A tryptophan on one strand of small nuclear ribonucleoprotein E offered a broad aromatic surface for a binder to lean on. Nearby lay other strands, a short helix and a lysine-rich N-terminal stretch. The binding effects and structures described here were all predicted by computer, and none was measured in an experiment.

Target sequence: MSSHKATGKKSMLPPINLIFKYLQQQSPVTIWLYEQTQSRIQGKIRGFDEFMNIVIDDAVEISTKDGSKEELGRILLKGDNITLISSLDV

Starting minibinder, 92 residues: GRPTYHPILIEGKGPIVLEIEDAEPKSLRRLKNYIIITAESGDDWSAFVVSKKTRDVKQKDARKAYLSDDELVLIDDDGNETVIDLTKLPNQ

The two are predicted to dock like this:
């Protein structure tokens, strides 16, 4: 347990370049919304702009309470409503 | 290798990209001057206190971490609780 610890720090990666990487690689992303802390959106980035408005393909809304899923298809997420974007980087 | 996450935090002053190694982000609390993220790694938890002004990240480790509207509760290996009042974080 104590031999390896998680670490967290500010990354030097430019945010736009990382999002573009996710788009190019068709990486599944998880998006956390500002107003909806009890659900998250998963899907693939189809397009985005400099204001972080993002089109998500194959979007699924996943409840953090019970894990239930609702398919949303293609949606637009406004940058002002997005809190966090992540994908597992291996 | 160990899993690495690069959460992109969208904030009005501009996005912040974090690098979180070996812990998966699980919850987030947005405060006036801070963003608090908890993350789980196997048997352990971490809390990351991100300053919106300086973009600095401070890390607190625990066996368990619970995040609510006003409190971050850290439980150590011996079961002792530390309760951090989020309304009293240093001004900035």
């Amino acid at each position: 347990m104590s031999s390896h610890k998680a670490t967290g720090k500010k990354s030097m990666l430019p945010p736009i370049n990382l999002i573009f990487k996710y788009l190019q690689q068709q990486s599944p992303v998880t998006i956390w919304l500002y107003e909806q802390t009890q659900s998250r959106i998963q899907g693939k980035i189809r397009g985005f702009d400099e204001f972080m408005n993002i089109v998500i393909d194959d979007a699924v809304e996943i409840s953090t309470k019970d894990g239930s899923k609702e398919e949303l298809g293609r949606i637009l997420l406004k940058g002002d409503n997005i809190t966090l974007i992540s994908s597992l980087d291996v | 290798g160990r899993p690495t996450y690069h959460p992109i935090l969208i904030e009005g002053k501009g996005p912040i990209v974090l690098e979180i190694e070996d812990a998966e982000p699980k919850s987030l609390r947005r405060l006036k001057n801070y963003i608090i993220i908890t993350a789980e790694s196997g048997d352990d938890w971490s809390a990351f206190v991100v300053s919106k002004k300086t973009r600095d990240v401070k890390q607190k480790d625990a066996r368990k971490a619970y995040l609510s509207d006003d409190e971050l509760v850290l439980i150590d290996d011996d079961g002792n609780e530390t309760v951090i009042d989020l309304t009293k974080l240093p001004n900035q």

The binder's Pro25 and Leu28 rested against that tryptophan, target Trp32. Its second strand paired with the target's N-terminal stretch through backbone hydrogen bonds, joining binder Val17, Glu19 and Glu21 to target Ser11, Lys9 and Thr7. Each variant was built on the template, the best design up to that point.

## Positions 5 and 19

Y5N/E19Q ranked worse than the starting template. Binder residue 5 only grazed target Ser87 in either form. Gln19 kept the backbone bond to target Lys9 but leaned toward Ser11, and binder Glu21 lost a hydrogen bond to target Thr7. Removing a negative charge beside a lysine may have contributed.

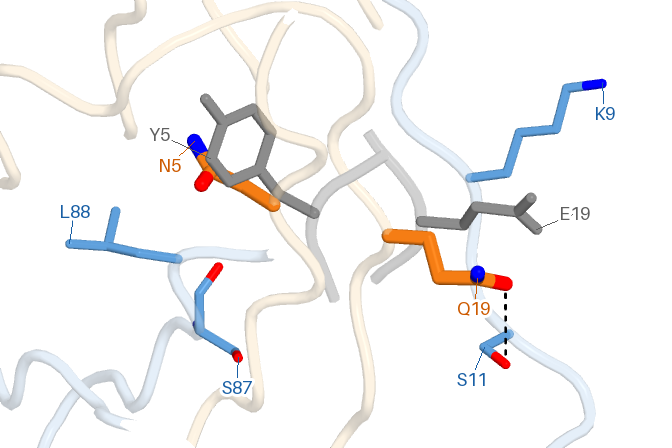
E19Q and Y5N near target Lys9, Ser11 and Ser87, with old side chains gray, new ones orange and target residues blue. In every panel, a dashed line is a polar contact in that particular model; the text goes by what most predictions agree on, which may be fewer bonds.

## Positions 8 and 37

I8V/I37A brought a large predicted loss, with no reliable binding pose. Both binder isoleucines had only brushed target Leu84, so their contacts explained little. Shrinking them may have loosened the binder's own core.

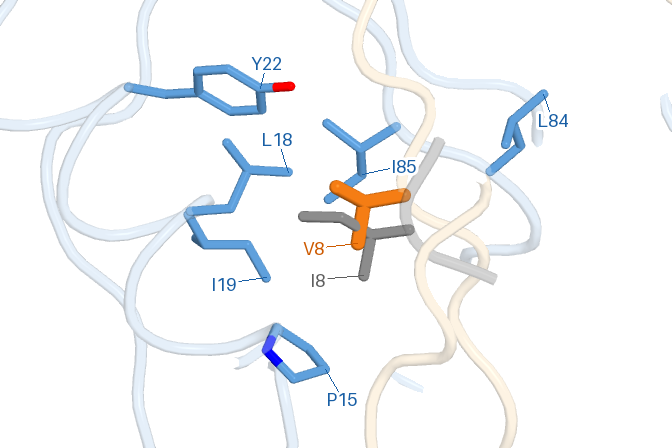
I8V with target Leu18, Leu84 and Ile85.

## Positions 8 and 19

I8V/E19K underperformed in silico. Val8 gained a backbone bond to target Ile85, but Lys19 lost hold of target Lys9, and binder Val17 and Glu21 lost their backbone bonds too. Repulsion between the lysines could have opened the strand pairing.

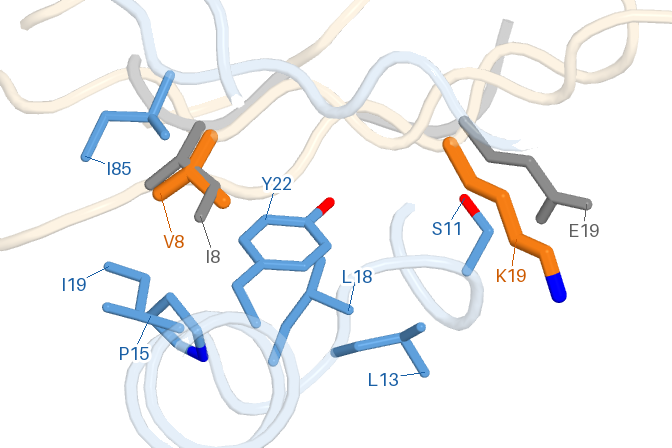
I8V and E19K with target Ser11, Leu18 and Ile85.

## Positions 44 and 46

D44N/S46R was expected to hurt. Binder Ser46 had skimmed target Ala6, whereas neither new residue made lasting contact, and binder Glu21 lost its bonds to target Thr7. A more positive surface may have suited the target's basic N-terminus poorly.

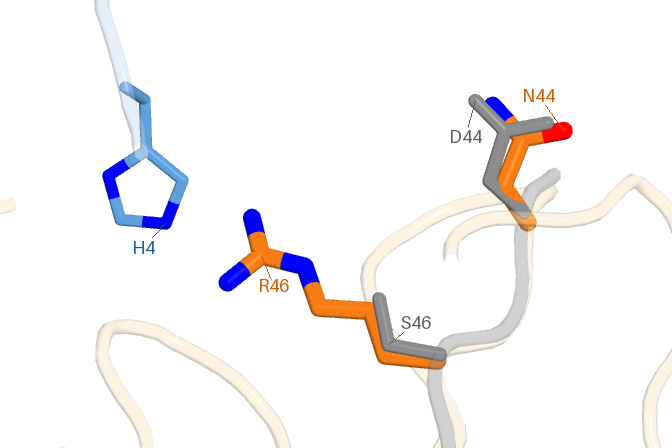
D44N and S46R near target His4, with the old binder laid onto the new pose.

## Positions 8 and 44

I8V/D44I was inferior by the score. Val8 met target Leu18 and bonded to the Ile85 backbone, while Ile44, replacing a loop aspartate with no stable partner, just reached target His4. Binder Lys26 lost its backbone bond to target Arg40, and binder Glu19 its packing against Lys9, perhaps offsetting the gains.

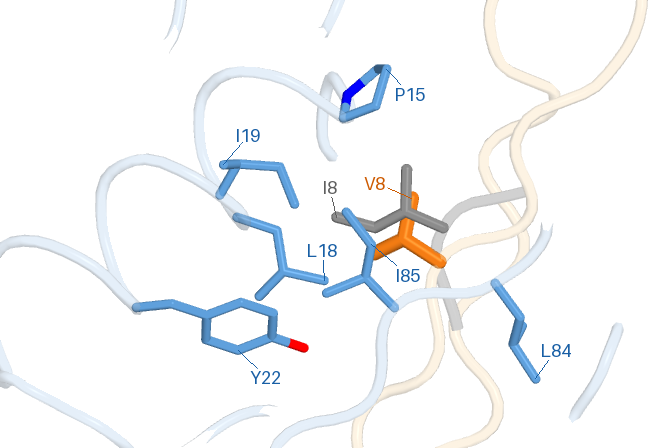
I8V beside target Leu18 and Ile85.

## Positions 25 and 59

P25W/Q59W ranked far worse and could not be placed with confidence. Binder Pro25 had sat against target Trp32, and binder Gln59 had hydrogen-bonded to the backbone of target Ala6 and Gly8. Tryptophan was plausibly too bulky at one or both sites.

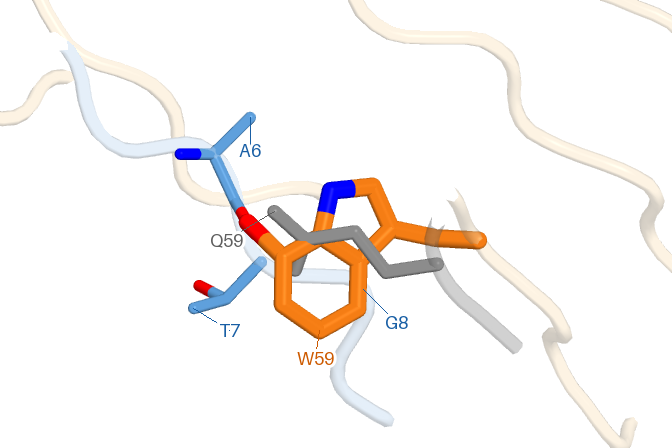
Q59W beside target Ala6, Thr7 and Gly8.

## Positions 18 and 19

For L18F/E19R, the predicted loss was large and the pose uncertain. Binder Leu18 had lightly touched target Lys9, the partner of Glu19. The larger ring may have crowded the paired strand, while arginine again put a positive charge opposite that lysine.

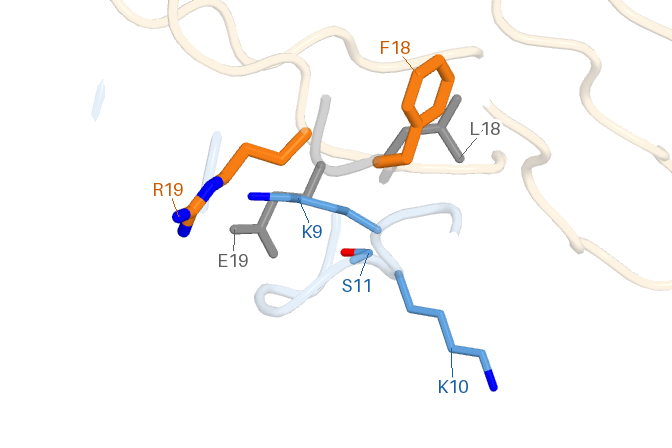
E19R and L18F with target Lys9, Lys10 and Ser11.

## Positions 8 and 43

I8V/D43R underperformed the template in silico. Val8 nestled against target Pro15 and Leu18 and again bonded to Ile85. Binder residue 43 stayed clear of the target, and binder Gln59 lost its packing against target Thr7. Every I8V variant had now fallen short, though valine was never tested alone.

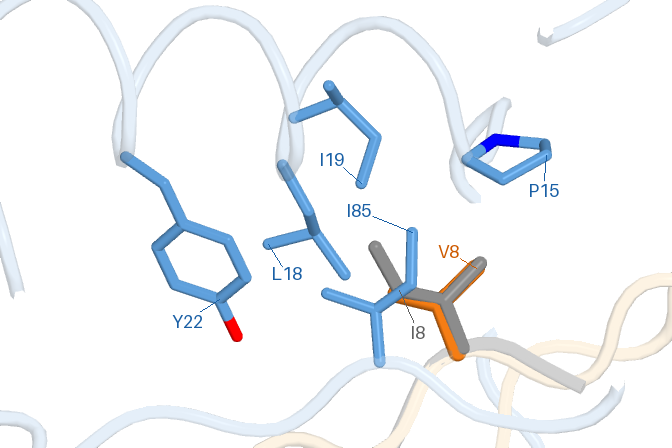
I8V with target Pro15, Leu18 and Ile85.

## Positions 23 and 55

A23G/R55N ranked worse and bound in a different modelled pose. The faint contacts of binder Ala23 with target Ala6, and binder Arg55 with target Lys10, disappeared. Glycine may have made the loop after the paired strand too flexible.

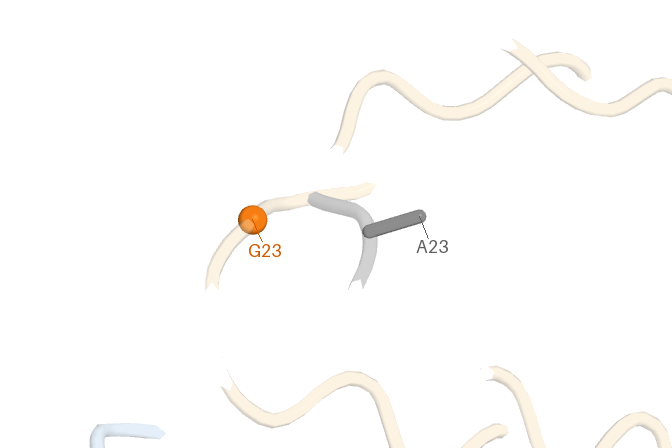
A23G, with the old binder laid onto the new pose and no target residue close enough to draw.

## Positions 18 and 37

L18F/I37P was expected to hurt badly, and no dependable pose emerged. The original binder residues had only grazed target Lys9 and Leu84, respectively. Proline lacks the backbone NH needed for strand pairing, so damage to the binder's fold was one possibility.

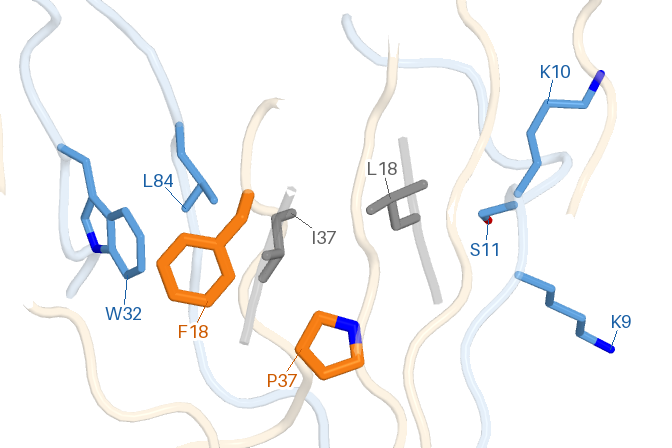
L18F and I37P near target Lys9, Trp32 and Leu84, with the variant laid onto the earlier design's pose.

## Positions 5 and 10

Y5I/I10W gave a predicted loss. Binder residue 5 still just skimmed target Ser87. Unlike the isoleucine it replaced, Trp10 lay against target Met52, Ile82, Thr83 and Ile85, with a backbone bond to Thr83. These added contacts did not explain the outcome.

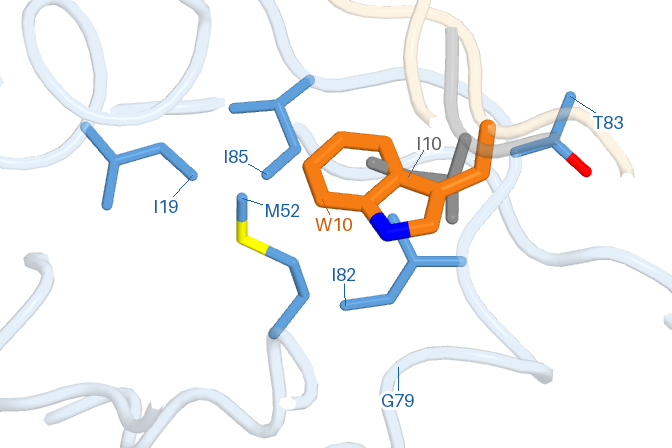
I10W among target Met52, Ile82, Thr83 and Ile85.

## Positions 7 and 9

P7D/L9Q ranked worse, with an unreliable pose. Binder Pro7 had brushed target Leu84 and Ile85, and binder Leu9 target Thr83. Polar side chains probably suited this largely hydrophobic patch poorly, since burying them means stripping away their water.

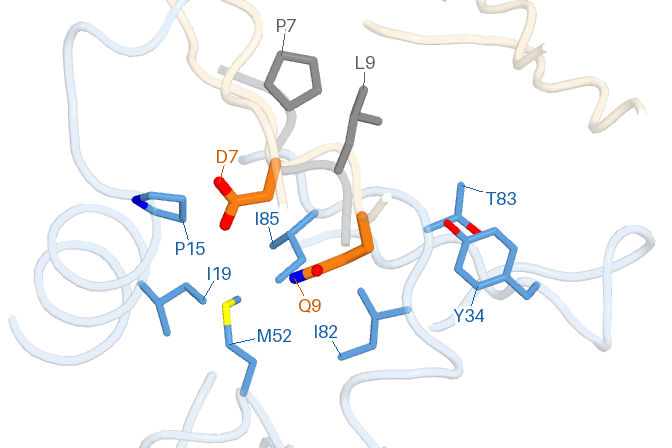
P7D and L9Q near target Ile19, Met52, Thr83 and Ile85.

## Positions 59 and 77

Q59E/D77N left the ranking about level, and the template stayed. Binder Glu59 kept its contact with target Thr7 and its bond to the Gly8 backbone, but lost the bond to Ala6. Asn77 came faintly within reach of target Met1. Glutamate, shaped like glutamine, apparently did much of the same job.

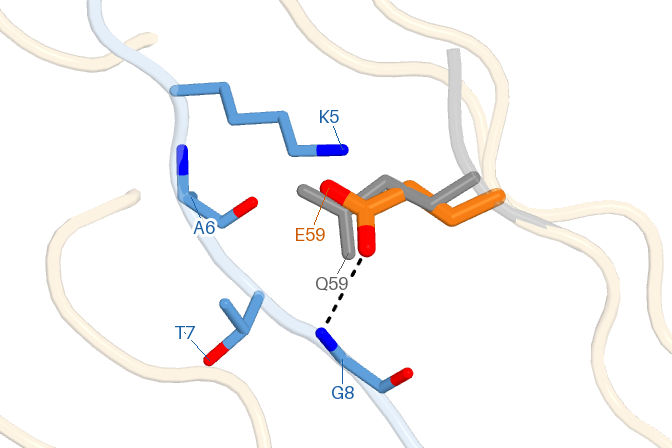
Q59E beside target Ala6, Thr7 and Gly8.

## Positions 6 and 48

H6Y/F48L outperformed the template by a wide margin in silico, and both mutations were carried forward. Binder His6 had only grazed target Ile85 and Ser86, whereas Tyr6 settled against target Leu13, which binder Val17 now also reached. Leu48 met target Gly8, as phenylalanine had. The larger ring at position 6 may have covered hydrophobic surface better, although the two effects were not separated.

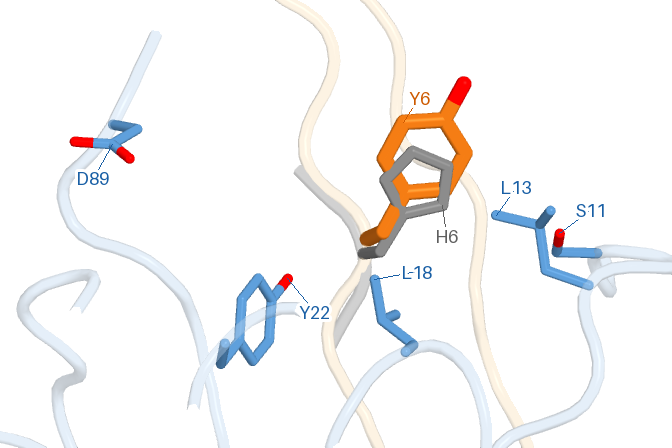
H6Y with target Leu13, Leu18 and Tyr22.

## Positions 30 and 42

R30N/G42D produced a large predicted gain and became the template. Binder Asn30 kept arginine's contact with target Tyr34 and its hydrogen bond to Thr83, and also sat snugly against Thr83. Asp42 brushed target His4, which glycine had not. The pose shifted, moving binder Tyr6 from target Leu13 to Leu84 and bringing binder Tyr5 onto target Ser11 and Leu13. The shorter side chain at 30 may have allowed a closer fit, and the added negative charge may have suited the basic N-terminus.

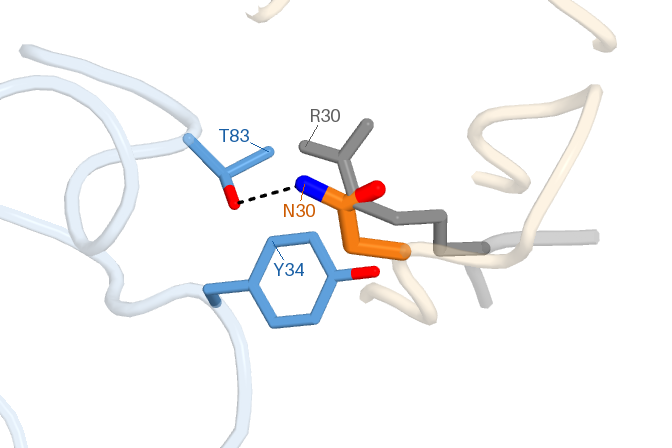
R30N beside target Tyr34 and Thr83.

## Positions 5 and 18

Y5I/L18F was far inferior by the score. Binder Ile5 gave up tyrosine's contacts with target Ser11 and Leu13, merely skimming Ser86. Phe18 spread across target Gly8, Lys9 and Lys10, but the pose shifted and binder Pro7 left target Leu18 and Ile19. Every L18F variant had fared much worse, suggesting that the ring was poorly accommodated.

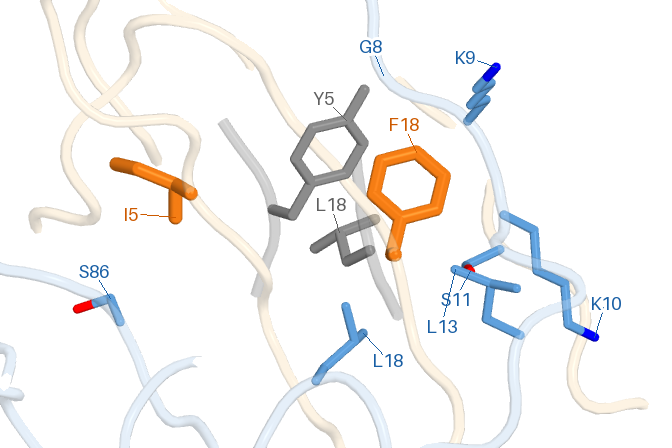
Y5I and L18F with target Gly8, Lys9, Lys10, Leu13 and Ser86.

## Positions 6 and 30

Y6H/N30R, which restored two starting residues, ranked far worse. Binder residue 6 moved from target Leu84 and Ser86 to Leu13, and binder Tyr5 lost Ser11 and Leu13 as the pose shifted. Arg30 still met target Tyr34 but no longer held Thr83. Leu48 and Asp42 were thus not enough to sustain the predicted gains.

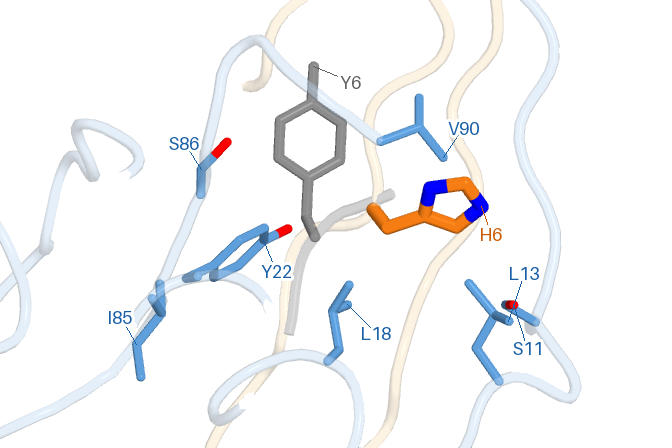
Y6H with target Leu13, Tyr22 and Ser86.

## Positions 6 and 42

With Y6S/D42E came a large predicted loss. Binder Ser6 made only glancing contacts in place of tyrosine's hold on target Leu84 and Ser86, and Glu42 lost the light touch on target His4. The pose shifted, and binder Tyr5 again left Ser11 and Leu13. Both variants that removed Tyr6 lost this arrangement, suggesting that its ring helped hold the first strand in place.

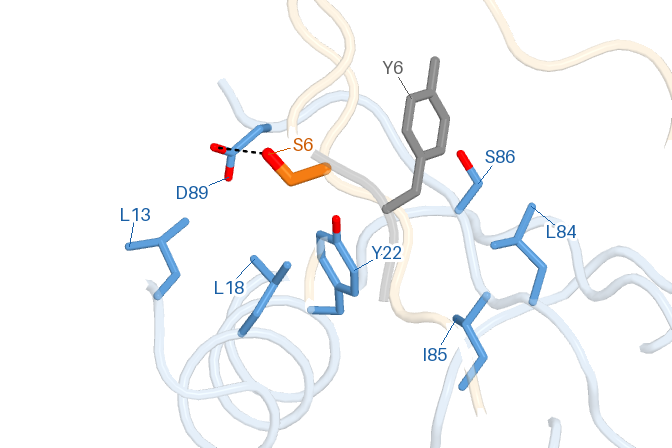
Y6S with target Leu13, Leu18, Leu84 and Ile85.

## What the target wants

The best design carried H6Y/R30N/G42D/F48L. It ranked far better than the start, with a confidently predicted interface.

Final sequence: GRPTYYPILIEGKGPIVLEIEDAEPKSLRNLKNYIIITAESDDDWSALVVSKKTRDVKQKDARKAYLSDDELVLIDDDGNETVIDLTKLPNQ

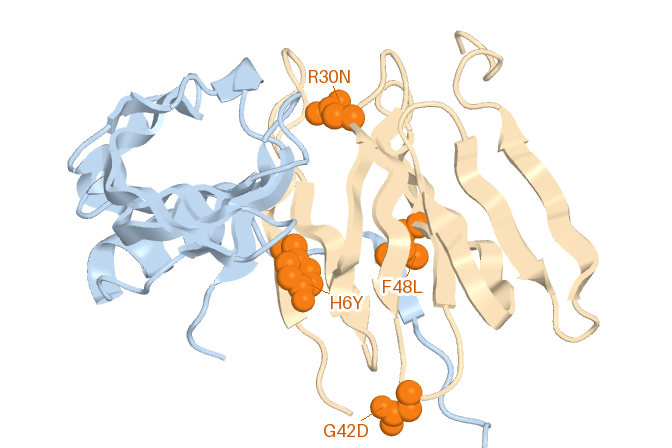
The whole final complex, with the target pale blue, the binder pale orange and side chains that differ from the start as orange spheres.

The predictions favored a binder that paired backbones with two parts of the target. Binder Val17, Glu19 and Glu21 ran along the N-terminal stretch, supported by Gln59, where glutamate also seemed tolerated. Binder Pro7 and Leu9 bonded to target Ile85 and Thr83, with their nonpolar side chains against the helix and Met52, respectively.

Around those pairings, the favored side chains were tyrosines at binder positions 5 and 6, compact nonpolar Pro25 and Leu28 against target Trp32, and a short polar Asn30 at target Thr83. Acidic residues appeared to suit the N-terminus, where binder Asp44 and Asp56 formed salt bridges with target Lys5 and Lys10. Asp42 and Leu48 came with the predicted gains, but their own contributions remained unresolved.

Since mutations always came in pairs, the cautions apply to combinations. The predictions disfavored variants with positive charge at binder positions 19, 43 or 46, phenylalanine at 18, tryptophans at 25 and 59, polar residues at 7 and 9, replacements for Ile8 or Ile37, or the loss of either tyrosine. Extra contacts at a single position were no guarantee of stronger predicted binding.